The target is a YlxR domain-containing protein from Actinomycetes, possibly a single domain of it: MTDLPSDGRSPRSHAGRRTCVGCRRRGERSALLRVVAVADEARPGTSRVVPDLRKRLPGRGAWLHPDADCLDKAVARRAFGRALRTADQLDLDEVVATVEALQGENSKDAEATVVAADRRKRVQR

The starting binder is an antibody Fv: VH: QVQLVQSGAEVKKPGASVKVSCKASGYTLTKSIMHWVRQAPGQGLEWMGRIIVRLNDSKYAPRLQDRVTMTRDTSTSTVYMELSSLRSEDTAVYYCARFVLYVNDNEGTLDYWGQGTTVTVSS VL: DVVMTQSPLSLPVTLGQPASISCKSSQSLLNLYGDNDLNWFQQRPGQSPRRLIYKVSNRASGVPDRFSGSGSGTDFTLKISRVEAEDVGVYYCMQDLQPPWTFGQGTRLEIK

Backbone model:
């Protein structure tokens, strides 16, 4: 009868993986922050590095684990300029603010995990 | 112009704690990573750790991990380094040094340093 | 920890003559982007350290062109083409490849 595609549309691990510009390890697209460079008209020779949370912005992207360690590494090694193929001065304000916000979510997620673990302990008694 | 102004000299007894301040002016503190480096008398430089100011996220040298804490107060444009359980070998000049988060060609640089804070630990 | 070893530890130099300082690391400082994470600092008597060179060979702002850096992997050199009186002080190499960041022992440059 009708033959279903033999998994041609299934998620592929390499299709959903990107290299973090901080640690240079591969990670899932869903776990990485995509950023793009947008020229700053008010400051010639400067680009803003803009977070692309929906992963929709045109142009070359760079990918970053949204944590302090990977941000630290990427900044120290000029990784954004290399990955975004630009010699512009890069304004990272929005990236740093986004990492800050996502760390707040991670703290809430960690608290939720602790609460869940505590419930399991009470039930197992 | 960028300045890092540190708190004054301190004399402490073994077992006490010291908290050194580093006040930034001429730029927005939260756009930097602040590093702390110390220098014992007649000795070289020892990296103590850093704080990513915006994130309030710190990383310390393993030798000092259990005794050092770095904090900040963005309302006063100030970072702090606190060292506890002081010993005579902690006698040193303590420096803050800035790492700016923006620039293509400015990687891992400690471009501005505080004037240093002498901490003396003696019985 | 990455151990940084400088030589010489004491360097008397005649004014106007060249000076050369060696720095060796216990492991390669080559990062994943092909740069070497090696820096040079100067500390004049009674002053805070001052950045001279970053990423082996890039002079920091305001550093005279008589200062130059070279090297790769584990072997690095700071050169002063013509020593001036204001160059007196201690010179440190530093690696920032991985925490803890570590410094060489320092090289004290003096005028003979």
């Amino acid at each position: 009868m009708t033959d279903l595609p033999s998994d041609g549309r299934s998620p592929r691990s390499h299709a959903g993986r990107r290299t973090c510009v901080g640690c240079r390890r591969r990670g899932e697209r869903s776990a990485l922050l995509r950023v793009v460079a947008v020229a700053d008209e008010a400051r010639p020779g400067t680009s803003r590095v803009v977070p692309d949370l929906r992963k929709r912005l045109p142009g070359r992207g760079a990918w970053l684990h949204p944590d302090a360690d990977c941000l630290d590494k990427a900044v120290a090694r000029r990784a954004f300029g290399r990955a975004l193929r630009t010699a512009d001065q890069l304004d990272l304000d929005e990236v740093v603010a986004t990492v800050e916000a996502l760390q707040g979510e991670n703290s809430k997620d960690a608290e939720a995990t602790v609460v869940a673990a505590d419930r399991r302990k009470r039930v197992q008694r | 112009q960028v300045q890092l102004v540190q708190s004054g000299a301190e004399v402490k007894k073994p077992g006490a704690s010291v908290k050194v301040s580093c006040k930034a002016s001429g730029y927005t503190l939260t756009k930097s990573i602040m590093h702390w480096v110390r220098q014992a008398p007649g000795q070289g430089l020892e990296w103590m750790g850093r704080i990513i100011v915006r994130l309030n996220d710190s990383k310390y040298a393993p030798r000092l991990q259990d005794r050092v804490t770095m904090t900040r107060d963005t309302s006063t444009s100030t970072v702090y380094m606190e060292l506890s359980s002081l010993r005579s070998e902690d006698t040193a000049v303590y420096y803050c040094a800035r790492f700016v988060l923006y620039v293509n060609d400015n990687e891992g640089t400690l471009d501005y340093w505080g004037q240093g804070t002498t901490v003396t630990v003696s019985s | 920890d990455v151990v940084m070893t400088q030589s010489p530890l004491s360097l008397p130099v005649t004014l106007g003559q060249p000076a050369s300082i060696s720095c060796k690391s216990s492991q390669s400082l080559l990062n994943l982007y092909g740069d070497n994470d090696l820096n040079w600092f100067q500390q004049r008597p009674g002053q805070s350290p001052r950045r001279l060179i970053y990423k082996v060979s890039n002079r920091a702002s305001g550093v005279p062109d008589r200062f130059s850096g070279s090297g790769s992997g584990t072997d690095f050199t700071l050169k002063i083409s013509r020593v001036e009186a204001e160059d007196v002080g201690v010179y440190y190499c530093m690696q920032d490849l991985q925490p803890p960041w570590t410094f060489g022992q320092g090289t004290r440059l003096e005028i003979k």

The site is largely helical. One stretch of the target, from Ala68 to Arg82, presents the acidic Asp69 and Asp72, the nonpolar Leu71 and Val75, and a cluster of arginines, while another supplies Val96 and Glu100. In the starting design, the heavy chain covers the acidic and nonpolar part, and the light chain faces target Arg24, Arg77 and Arg82. Residues are numbered sequentially along each chain, not by an antibody convention. Every structure and binding effect described here is a computational prediction, not a measurement. Each mutant is compared with the reference, meaning the best design up to that point.

## Light-chain W101F

Light-chain Trp101, in CDR-L3, has no stable contact with the target. Its replacement by phenylalanine is computed to be unfavorable. The smaller ring makes no stable contact either, and heavy-chain Tyr102 loses its packing against target Leu92. The tryptophan may therefore act indirectly, by supporting neighboring loops.

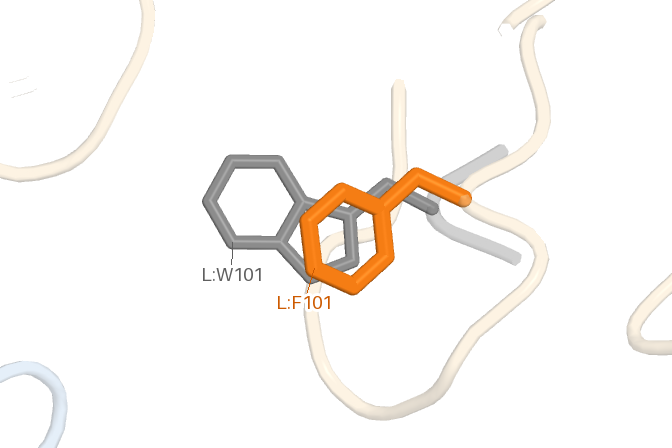
Light-chain W101F, with the old side chain in gray and the new in orange; target residues, blue in these close-ups, are too distant to appear here. Only one of the repeated predictions is pictured each time, with dashes for its possible hydrogen bonds; the discussion ignores those that don't recur across predictions.

## Light-chain Y33R

Light-chain Tyr33, in CDR-L1, lies against target Arg24, Arg77, Ala79 and Arg82. It hydrogen-bonds to the backbone of target Val21 and, through its own backbone, to Arg82. With arginine in its place, predicted affinity falls sharply. No reliable bound structure emerges, but a positive charge is plausibly repelled by this basic patch.

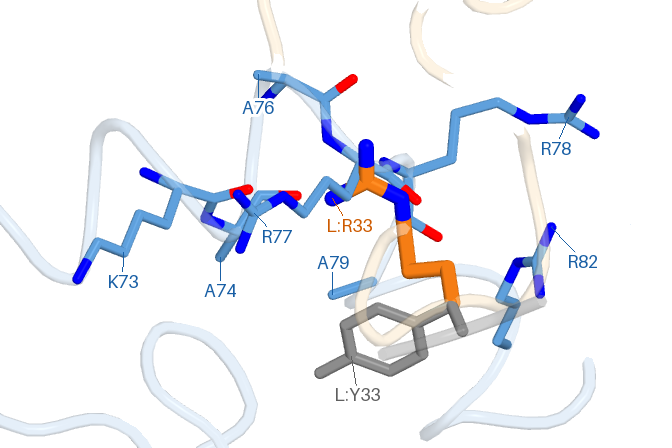
Light-chain Y33R, superimposed on the earlier design's pose, near target Lys73, Arg77, Arg78, Ala79 and Arg82.

## Heavy-chain I52F

This mutant puts phenylalanine in place of heavy-chain Ile52, a CDR-H2 residue touching target Ala68 and Asp72. Predicted binding is improved, and the mutant becomes the reference. The ring rests on target Leu71 and Val96, suggesting that it reaches a hydrophobic surface that the shorter isoleucine cannot.

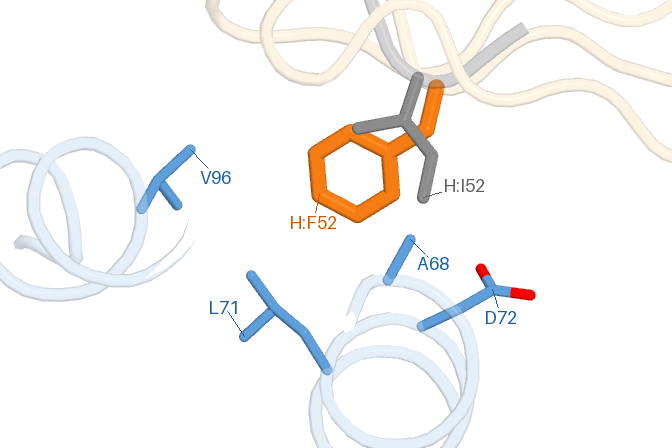
Heavy-chain I52F with target Ala68, Leu71, Asp72 and Val96.

## Light-chain Y33F

Phenylalanine removes only the hydroxyl of light-chain Tyr33, the residue that sits among the target arginines and bonds to the Val21 backbone. Computed binding goes down. Contacts with target Ala79 and Arg82 survive, but those with Val21, Arg24 and Arg77 disappear, and light-chain Asn31 and Leu97 also lose hold of Arg77. The hydroxyl probably anchors the ring and helps position the surrounding loops.

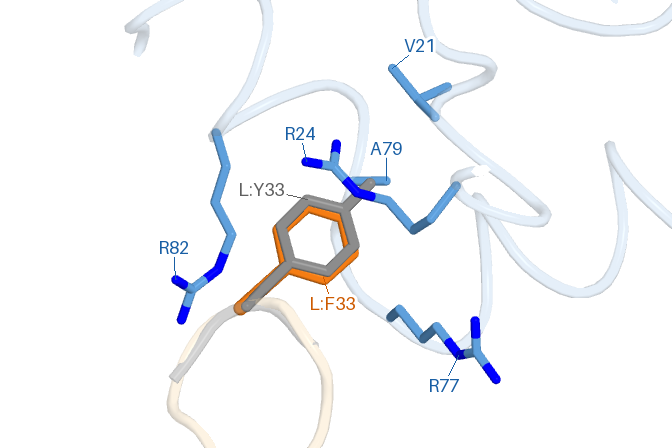
Light-chain Y33F with target Val21, Arg24, Arg77, Ala79 and Arg82.

## Heavy-chain R50Y

Heavy-chain Arg50, in CDR-H2, forms a salt bridge with target Asp72. Replacing it with tyrosine is computed to be strongly unfavorable. The complex cannot be modelled with confidence, though a likely cause is that a rigid, neutral ring leaves the acidic patch without this charge partner.

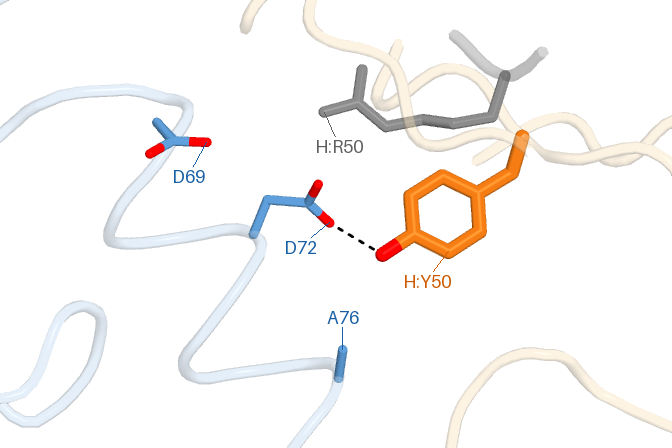
Heavy-chain R50Y with target Asp69, Asp72 and Ala76.

## Heavy-chain L101V

In CDR-H3, heavy-chain Leu101 leans on target Val75. When it is shortened to valine, predicted binding is reduced. Valine still touches Val75, and heavy-chain Phe99 gains a contact with target Arg78, so the contacts alone do not explain the result.

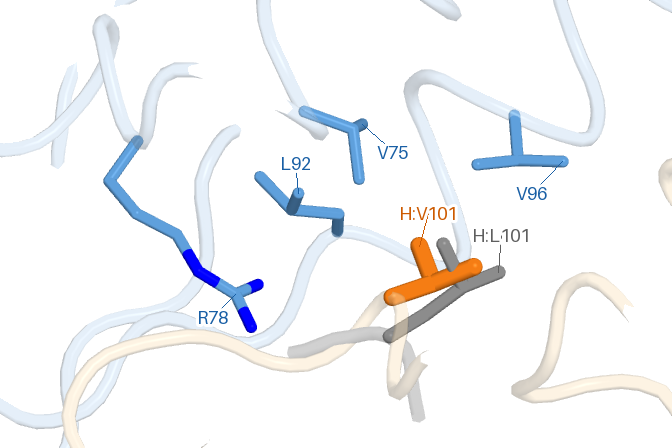
Heavy-chain L101V with target Val75, Arg78, Leu92 and Val96.

## Heavy-chain R54L

Heavy-chain Arg54, in CDR-H2, runs along target Val96, Ala97 and Glu100 and forms a salt bridge with the glutamate. With leucine here, computed binding goes down steeply, and the mutant has no dependable placement on the target. Leucine offers nonpolar surface but presumably lacks the reach and charge to engage Glu100.

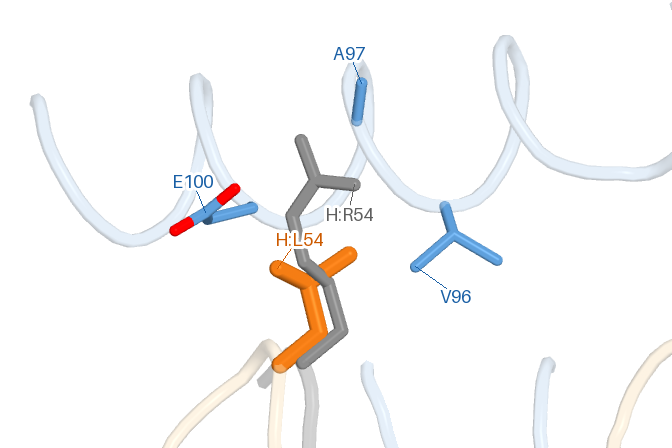
Heavy-chain R54L with target Val96, Ala97 and Glu100.

## Light-chain Y33Q

Glutamine substitutes a flexible, polar side chain for light-chain Tyr33, which contacts target Val21, Ala79 and the nearby arginines. Predicted affinity falls. As with phenylalanine, contacts with target Ala79 and Arg82 remain while those with Val21, Arg24 and Arg77 are lost, and light-chain Asn31 again leaves Arg77. The position appears to need ring and hydroxyl together, since neither an aromatic nor a polar group alone reproduces the tyrosine's contacts.

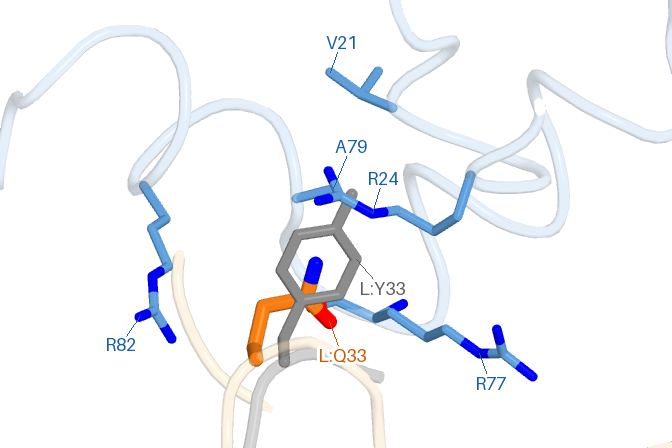
Light-chain Y33Q with target Val21, Arg24, Arg77, Ala79 and Arg82.

## Light-chain D37G

In the reference, light-chain Asp37 of CDR-L1 forms a salt bridge with target Arg77. On replacement by glycine, predicted binding is essentially unchanged, and the aspartate is kept. Glycine only grazes target Arg78. Meanwhile, light-chain Asn31 trades its packing on Arg77 for a hydrogen bond to that residue's backbone, and heavy-chain Asp57 is no longer close to the like charge of target Asp69. These shifts may offset the lost salt bridge.

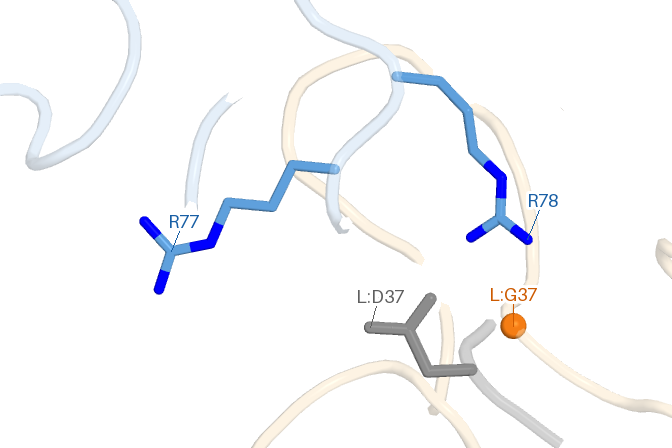
Light-chain D37G with target Arg77 and Arg78.

## Heavy-chain R54W

Tryptophan replaces heavy-chain Arg54, which covers target Val96 and Ala97 and pairs with Glu100. Predicted binding is greatly reduced, and no trustworthy structure is obtained. Because a large aromatic side chain fares poorly just as leucine does, hydrophobic bulk seems no substitute for a flexible chain ending in a positive charge.

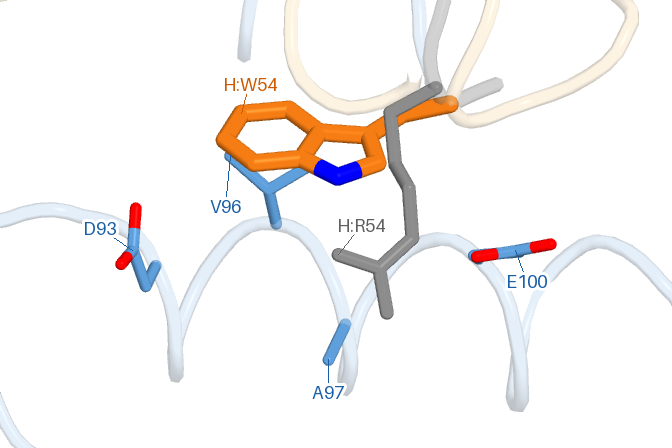
Heavy-chain R54W with target Asp93, Val96, Ala97 and Glu100.

## Light-chain L32P

Light-chain Leu32, in CDR-L1, touches target Arg24. With proline in its place, predicted affinity rises, and the replacement joins heavy-chain I52F in the reference. Proline contacts target Arg77 as well as Arg24, although heavy-chain Asn104 loses its packing against target Leu90. Besides adding contact, proline restricts the backbone and may steady the loop that presents light-chain Tyr33.

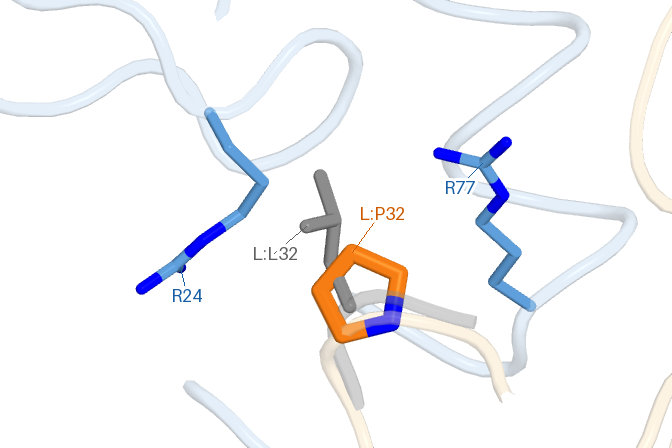
Light-chain L32P, with the old binder superimposed on the new pose, beside target Arg24 and Arg77.

## Heavy-chain R50K

In the current reference, heavy-chain Arg50 forms salt bridges with both Asp69 and Asp72 of the target. Lysine preserves the positive charge. The replacement is computed to be unfavorable, and only the bridge to Asp72 remains. Taken with the larger loss for tyrosine, this suggests that charge matters and that arginine's broad guanidinium group is better suited to spanning the aspartates.

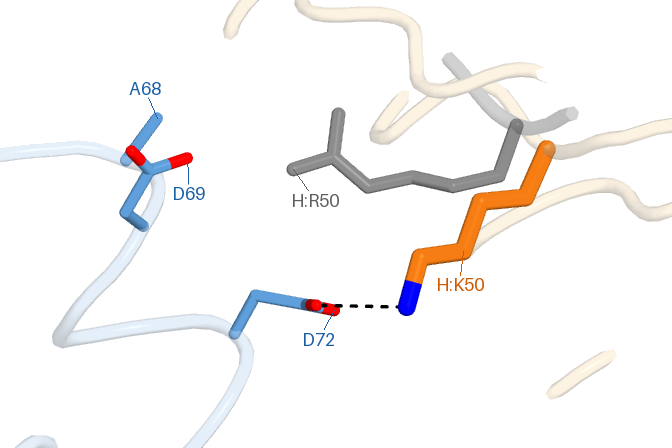
Heavy-chain R50K with target Ala68, Asp69 and Asp72.

## Heavy-chain V100P

Heavy-chain Val100, in CDR-H3, makes no persistent contact with the target. Proline leaves computed binding about where it was and is not carried forward. It likewise stays clear of the target, and the accompanying loss of packing between light-chain Asn31 and target Arg77 seems to cost little.

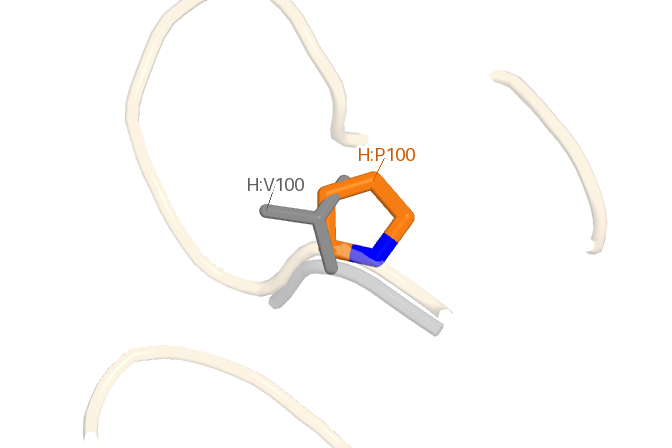
Heavy-chain V100P, with no target residue near enough to be drawn.

## Heavy-chain Y102S

Serine removes the ring of heavy-chain Tyr102, a CDR-H3 residue that lies against target Gln89 and Asp91 in the reference. Predicted affinity holds roughly level, so the tyrosine stays. Serine merely brushes target Leu90, Asp91 and Leu92. The tyrosine's partners vary between designs, which is consistent with a loose contact that contributes little.

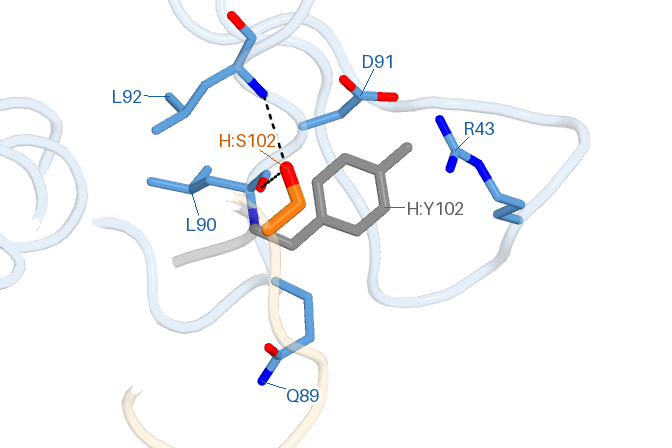
Heavy-chain Y102S with target Arg43, Gln89, Leu90, Asp91 and Leu92.

## Light-chain P99K

Light-chain Pro99, in CDR-L3, has no lasting target contact and is replaced by lysine. Computed binding goes up, and this mutant becomes the reference. The lysine forms a salt bridge with target Asp72, against which heavy-chain Ile33 and Phe52 now also pack. Heavy-chain Arg54 loses its packing on target Glu100 but keeps the salt bridge, and light-chain Tyr33 loses its backbone hydrogen bond to target Arg82. The closer engagement of Asp72 probably outweighs these losses.

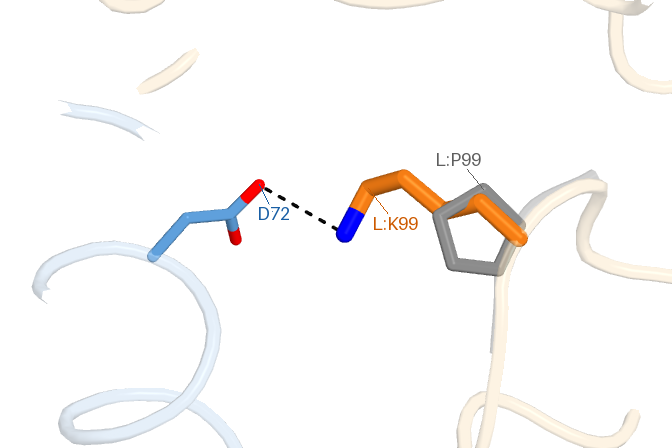
Light-chain P99K with target Asp72.

## The final design and the target's preferences

The best design combines heavy-chain I52F with light-chain L32P and P99K, and its predicted binding is greatly improved over the start, with a confidently modelled interface.

Its sequence is: VH: QVQLVQSGAEVKKPGASVKVSCKASGYTLTKSIMHWVRQAPGQGLEWMGRIFVRLNDSKYAPRLQDRVTMTRDTSTSTVYMELSSLRSEDTAVYYCARFVLYVNDNEGTLDYWGQGTTVTVSS VL: DVVMTQSPLSLPVTLGQPASISCKSSQSLLNPYGDNDLNWFQQRPGQSPRRLIYKVSNRASGVPDRFSGSGSGTDFTLKISRVEAEDVGVYYCMQDLQKPWTFGQGTRLEIK

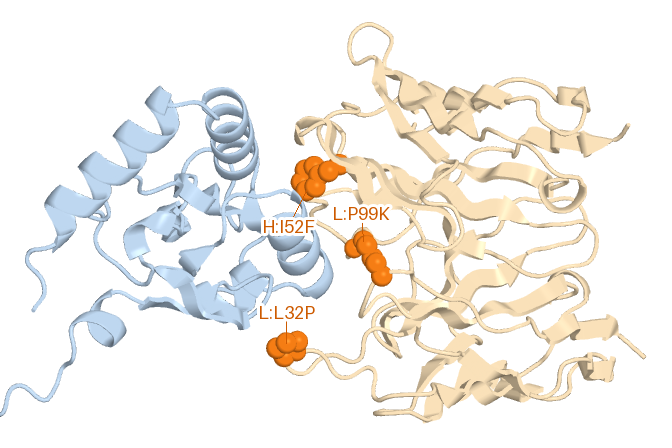
The final complex, with the target in pale blue, the binder in pale orange and the side chains that differ from the start as orange spheres.

The predictions favor long, positively charged side chains opposite the target's acidic helical surface. Heavy-chain Arg50 spans target Asp69 and Asp72, light-chain Lys99 adds a partner for Asp72, and heavy-chain Arg54 reaches Glu100. Heavy-chain Lys59 also pairs with Asp69, though no mutant tests its contribution. The adjacent nonpolar surface is predicted to prefer hydrophobic side chains of sufficient size: phenylalanine at heavy-chain position 52 for target Leu71 and Val96, and leucine over valine at heavy-chain position 101 for target Val75.

At the target's basic patch, the predictions favor tyrosine at light-chain position 33, with its ring among the arginines and a hydrogen bond to the Val21 backbone, preceded by proline at position 32. Light-chain position 37 and heavy-chain positions 100 and 102 tolerate the replacements tried, whereas light-chain Trp101 is better retained despite its lack of steady contact. The changes most to be avoided, by these predictions, are uncharged replacements of heavy-chain Arg50 or Arg54 and a positive charge in place of light-chain Tyr33.